Substitutions in a minibinder against a Streptomyces SH3 domain-containing protein

The target was an SH3 domain-containing protein from Streptomyces, or possibly one domain of it. Its binding site consisted largely of loop and strand residues, with hydrophobic and polar side chains close together.

Target sequence: MKLSKRVASLFATTTLLGTTLVGLSAADASAAGVCDQSFLVGNKTSGGGNLRWNAAIRPKPYESCGSYGTFAEGTKFWYWCDTYNDYGNRWIYGRVDGTQTTGWIYAPNVAPVSGLVSCF

Starting binder, 78 residues: NEFELMKDLDPDSAAGKALGDLFGRELGATPEEFEEYVQDPELMRSAVEKSPKIAEMFKIVAQQLAFIRRQRERRQRQ

The predicted pose of the binder on its target:
Amino acid sequence: MKLSKRVASLFATTTLLGTTLVGLSAADASAAGVCDQSFLVGNKTSGGGNLRWNAAIRPKPYESCGSYGTFAEGTKFWYWCDTYNDYGNRWIYGRVDGTQTTGWIYAPNVAPVSGLVSCF
Amino acid sequence: NEFELMKDLDPDSAAGKALGDLFGRELGATPEEFEEYVQDPELMRSAVEKSPKIAEMFKIVAQQLAFIRRQRERRQRQ
Repeated sequence: MKLSKRVASLFATTTLLGTTLVGLSAADASAAGVCDQSFLVGNKTSGGGNLRWNAAIRPKPYESCGSYGTFAEGTKFWYWCDTYNDYGNRWIYGRVDGTQTTGWIYAPNVAPVSGLVSCF
Repeated sequence: NEFELMKDLDPDSAAGKALGDLFGRELGATPEEFEEYVQDPELMRSAVEKSPKIAEMFKIVAQQLAFIRRQRERRQRQ
């Protein structure tokens, strides 16, 4: 039986277990493929920085995967950890000061970028 | 293969804790038993088959482990 449609419908031969990233290579981490990933991270550091300009906080460490909204230049962002995505771009996971919004910000959008530990 | 990827899971990571807590709730597994599941693909497969909640979390964790492996491989090429 073919299980659920992953692109709505596709299951690789390995069931839930067949959610192998079909057709993706490191160089082929397209928006559709990368936005289906889930990230479980925790708070690993104290400290943070401020947004250098208006910038989005995103659910995934990719520019193409939507946003939780744009926050103003100068907003304090508390750093939890960082990672590099498939394109080699550095993203920081953290919390917007004064809110319950946690998410990813593209690292060049904040300063200072220091004191970070890898999310993974 | 996702079951082999699970051997890379750090039980103290956020993902490891989330899955381990679920094993406790769904199967009554101790942390020590959870570690045995992680290291044994056939044992893990049995857990995934027994619990839809474990199957769902396993998928999430496996996707994250694949991401982590890709990032390690990318760094080694630099």

All structures and binding outcomes here were predicted by computer, and none was measured.

The site included the target's hydrophobic F39, L40, V41 and F120, its polar Q37 and S38, and a stretch from T83 to the acidic D86. The starting binder met L40 with A14 and A15 of helix 2, while I60, Q64, F67, I68, R70 and Q71 of helix 5 lay across the site. Each mutant was made from, and compared with, the best design up to that point, called the baseline. All substitutions were in the binder.

1. E2F with R70N was predicted to be neutral, and the baseline stayed. Position 2, in helix 1, had no lasting target contact with either side chain. R70 had formed a hydrogen bond with target Q37 and a salt bridge with D86, whereas asparagine only grazed D86. The binder shifted, bringing F67 against target D86, and Q71 exchanged its hydrogen bond to D86 for bonds to T83 and the Y84 backbone. These gains may have offset the losses.

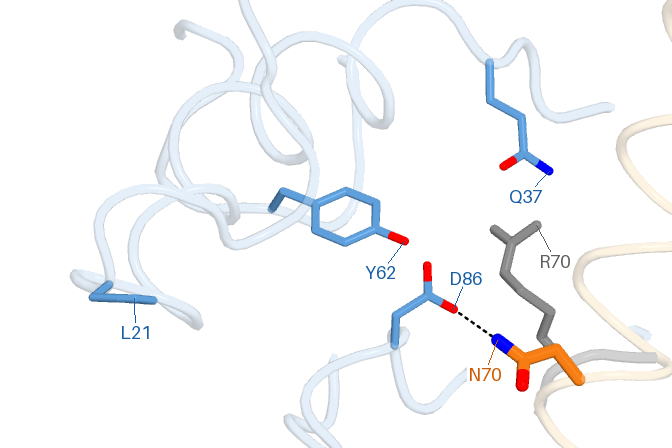
R70N is shown with the old side chain in gray, the new one in orange, and target L21, Q37, Y62 and D86 in blue. In every panel, a dashed line is a polar contact in that particular model; the text goes by what most predictions agree on, which may be fewer bonds.

2. F58K with F67N scored far below the baseline and was dropped. F58, in helix 5, had no regular target contact, but F67 had rested against target F39, T83, N85 and F120. The mutant could not be placed reliably on the target. Losing that ring was a plausible cause, although lysine at 58 might also have disturbed the binder's fold.

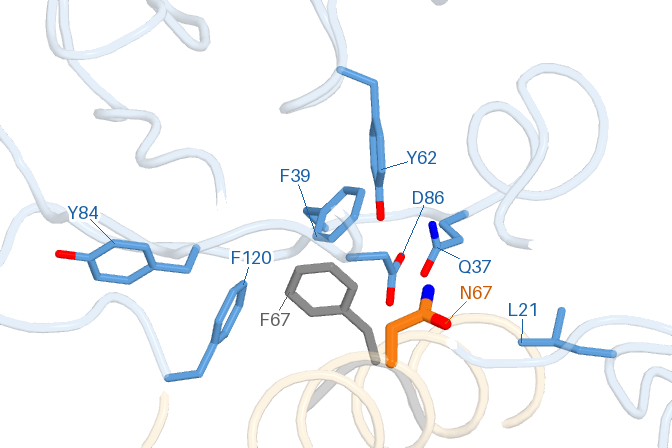
F67N is overlaid on the earlier pose, among target residues including F39, Y84, D86 and F120.

3. F67R with I68L was predicted to diminish binding sharply, and neither was kept. Both original residues had contacted target F120, and the mutant had no dependable pose. A charged arginine probably suited the aromatic patch poorly, but its effect could not be separated from that of the leucine.

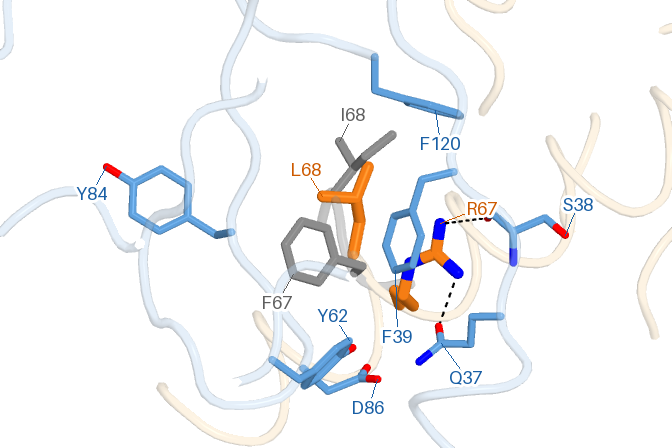
F67R and I68L appear with target residues including F39, Y62, D86 and F120.

4. With F67Y, predicted affinity was lower, so phenylalanine stayed. Tyrosine preserved the packing with target F39 and F120, and replaced the packing with T83 and N85 with hydrogen bonds to T83 and the Y84 backbone. Burying a hydroxyl means stripping away its water, and the new bonds may not have repaid that cost.

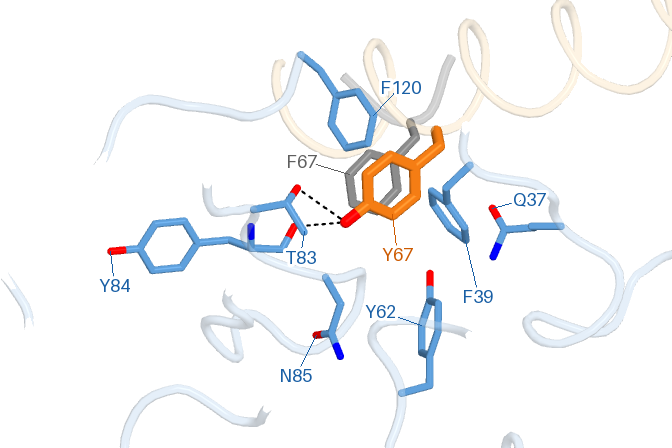
F67Y is drawn with target residues including F39, T83, Y84 and F120.

5. A15W was predicted to be strongly deleterious and was discarded. The alanine's methyl group, on helix 2, had sat against target L40. No trustworthy pose emerged with tryptophan, suggesting that this close approach left no room for a bulky ring system.

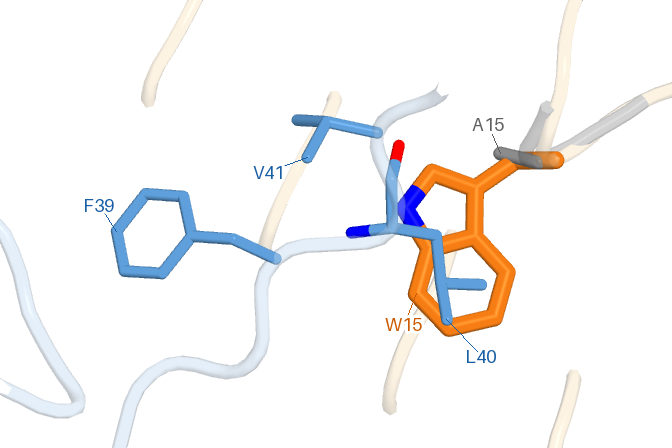
A15W is superimposed on the earlier pose beside target F39, L40 and V41.

6. I68M scored about level with the baseline, which remained in place. Methionine leaned on target F120 as isoleucine had, so this contact seemed to tolerate a more flexible nonpolar side chain.

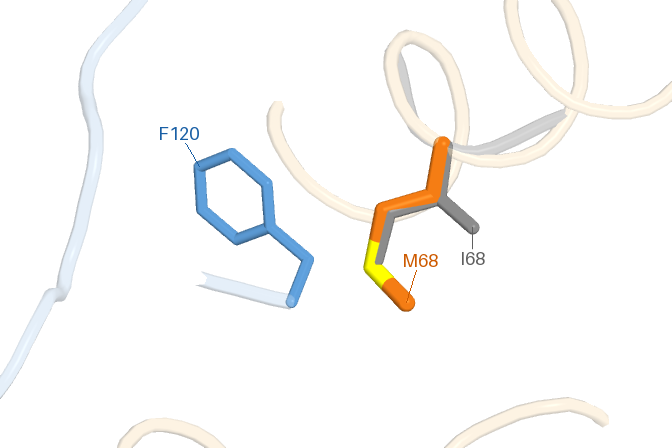
I68M is shown by target F120, with the old binder laid onto the new pose.

7. R74L was predicted to diminish binding and was not kept. The arginine, late in helix 5, had lightly brushed target Y84, N85, D86 and G88, while leucine packed against D86. A positive charge was probably a better neighbour for that carboxylate than a hydrocarbon, even without a salt bridge.

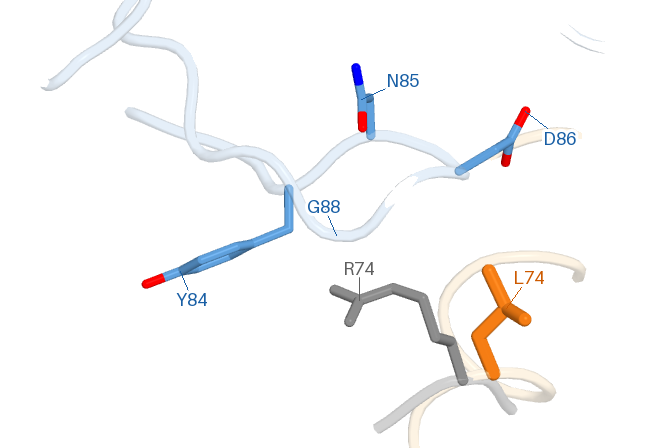
R74L appears beside target Y84, N85, D86 and G88.

8. Predicted affinity was much lower with Q64M, and glutamine was retained. Q64 had hydrogen-bonded to the backbone of target L40 while packing against L40 and F120. The mutant had no reliable placement. Methionine is similar in length but lacks the amide, which pointed to the backbone hydrogen bond as an anchor.

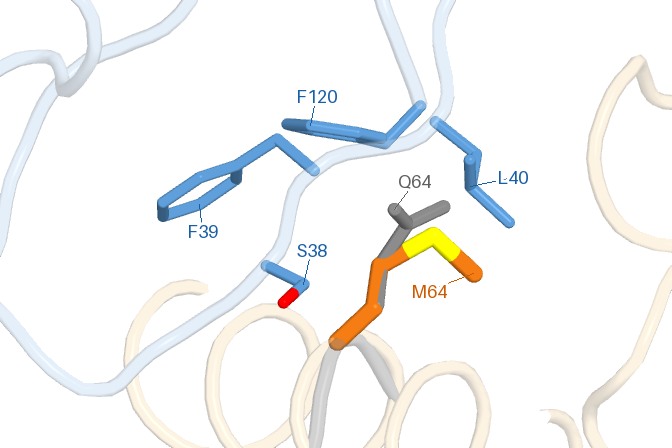
Q64M is overlaid on the earlier pose with target S38, F39, L40 and F120.

9. P11V was predicted to boost binding and became the baseline. Neither residue at this loop position before helix 2 made sustained contact with the target. The pose shifted, however, and binder R74 now packed against target D86 and hydrogen-bonded to its backbone. Removing proline's backbone constraint may have let the binder settle differently, making the benefit indirect.

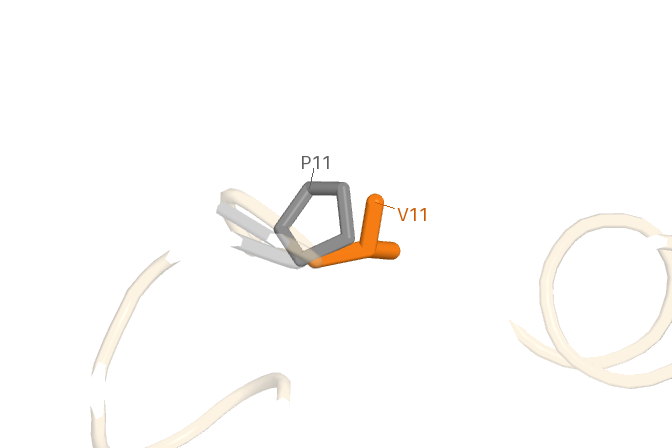
P11V is shown with no target residue near enough to draw.

10. F67Q scored far below the new baseline and was rejected. No convincing pose remained once the ring that had met target F39 and F120 was gone. As a single substitution, this supported the inference that position 67 needed a large nonpolar surface, which asparagine and arginine had also failed to supply.

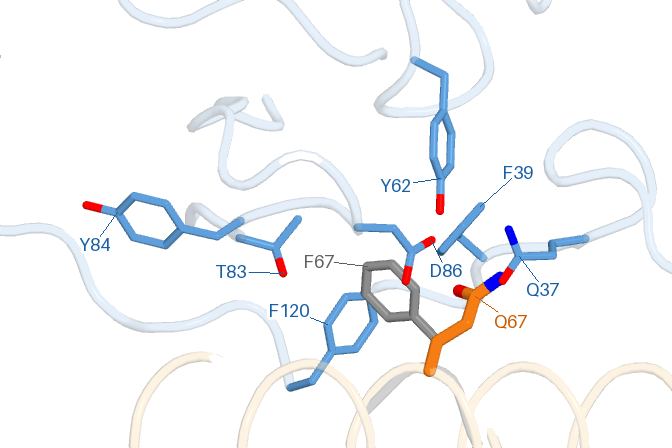
F67Q is laid onto the earlier pose among target residues including F39, T83, Y84 and F120.

11. R74Y was predicted to be deleterious, so arginine stayed. Tyrosine kept the contact with target G88 but lost the packing and backbone hydrogen bond at D86. The binder also moved, and its Q71 switched hydrogen-bonding partner from target D86 to T83. As with leucine, an uncharged replacement seemed a poorer match for this acidic spot.

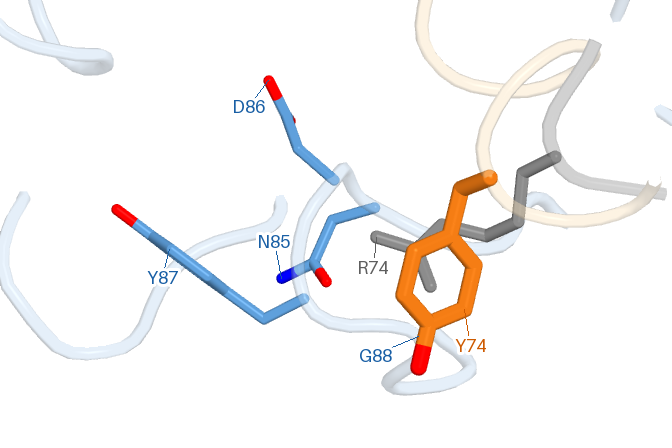
R74Y is drawn next to target N85, D86, Y87 and G88.

12. Q63R with R77Q scored above the baseline, and both helix 5 substitutions were carried forward. Q63 had only skimmed target D36 and Q37, whereas the longer arginine lay against Q37 and hydrogen-bonded to the G33 backbone. Binder F67 also gained contact with target D86. Position 77 had no consistent target contact before or after, which made Q63R the likelier contributor, although neither substitution was tested alone.

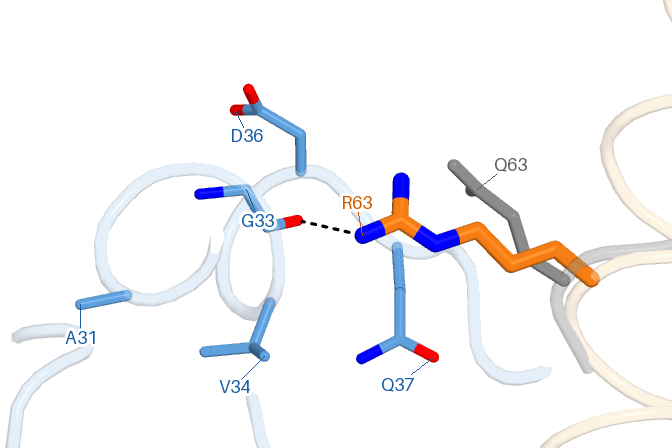
Q63R appears with target A31, G33, V34, D36 and Q37.

13. I68Q was predicted to diminish binding greatly and was dropped. Glutamine still touched target F120, but binder A14 lost its packing with target L40. Since the similarly sized methionine had been tolerated, the likely problem was a polar amide in a hydrophobic contact.

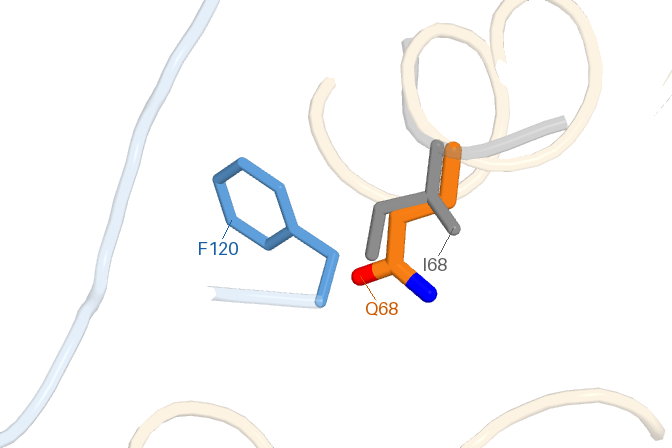
I68Q is shown near target F120, with the old binder superimposed on the new pose.

14. For E56K, predicted affinity was lower, and the baseline stood. Neither side chain at this helix 5 position engaged the target steadily, though binder A14 again lost contact with target L40. The charge reversal may have acted indirectly, but the contacts did not show how.

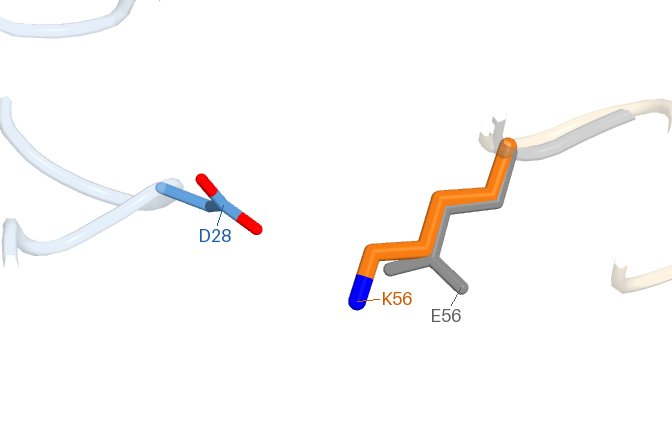
E56K is drawn with target D28, with the old binder overlaid on the new pose.

15. A15W, now made in the updated baseline, again scored far lower and was discarded. Alanine had still been tucked against target L40, and tryptophan again gave no credible pose. The intervening substitutions had apparently opened no extra space there.

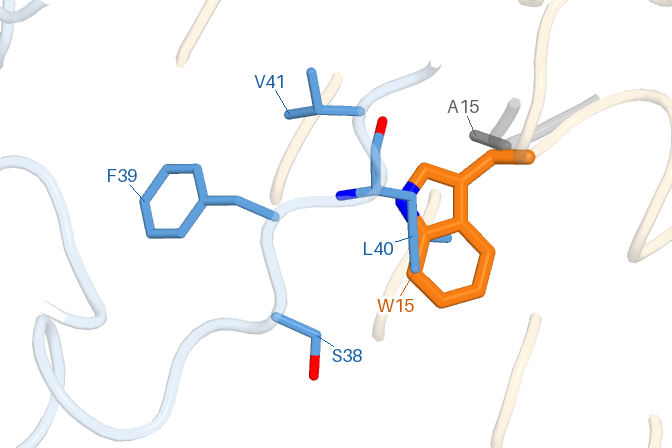
A15W is laid onto the earlier pose near target S38, F39, L40 and V41.

16. R63T was predicted to be deleterious, and arginine was kept. Threonine hydrogen-bonded to the backbone of target S38 in place of arginine's contacts with G33 and Q37. The pose shifted, and binder F67 lost contact with target D86. Arginine's reach, and perhaps its charge, seemed more useful here than a short polar side chain.

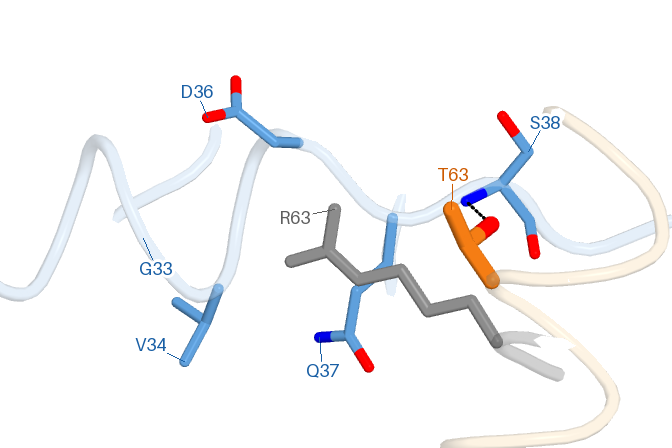
R63T appears with target G33, V34, D36, Q37 and S38.

17. I68V was predicted to be beneficial and was adopted. Valine packed against target F120 just as isoleucine had, so the contacts alone did not explain the gain. With methionine neutral and glutamine strongly disfavored, a compact hydrophobic side chain may simply have fitted best.

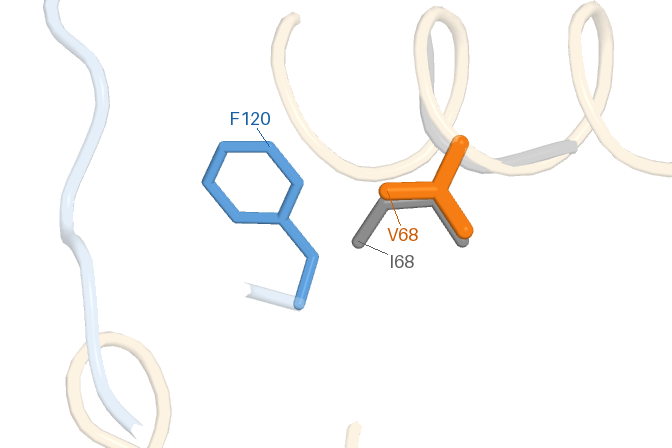
I68V is shown beside target F120, with the old binder laid onto the new pose.

The best design carried P11V, Q63R, I68V and R77Q. Its predicted affinity was far higher than that of the starting binder, and its interface was modelled with confidence.

Final sequence: NEFELMKDLDVDSAAGKALGDLFGRELGATPEEFEEYVQDPELMRSAVEKSPKIAEMFKIVARQLAFVRRQRERRQQQ

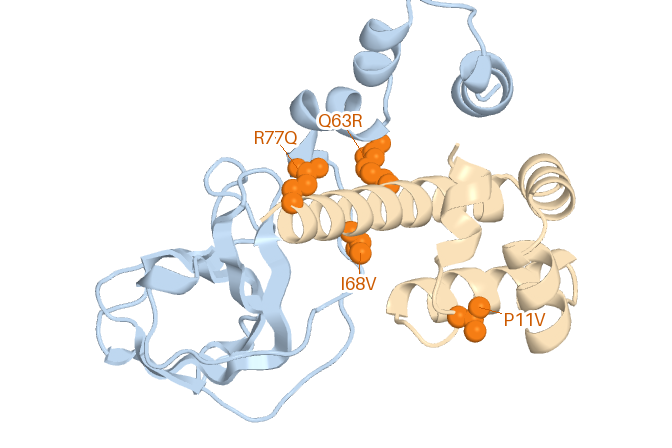
The whole final complex is shown with the target in pale blue, the binder in pale orange, and side chains that differ from the start as orange spheres.

Taken together, the predictions favored a close hydrophobic fit around target F39, L40 and F120. Binder position 67 did best as phenylalanine, with even tyrosine falling short, and position 68 as a small nonpolar residue, valine. Glutamine was favored at 64, probably for its hydrogen bond to the target L40 backbone, and alanine over tryptophan at 15. Binder A14 and I60 also packed against L40 but were never varied.

Around that core, the predictions favored long, positively charged side chains: R74 at target D86, and R63 along target Q37, although its hydrogen bond to G33 was absent from the final model. Binder R70 kept its salt bridge to D86 but had appeared replaceable in a double mutant. Binder Q71 contacted target Y84, N85 and D86, and binder R75 met Y84, though neither position was tested. Away from the interface, valine was preferred to proline at 11, and glutamate to lysine at 56. The changes to avoid, by these predictions, were polar residues at 67 or 68, great bulk at 15, loss of the amide at 64, and uncharged replacements for the arginines at 63 and 74.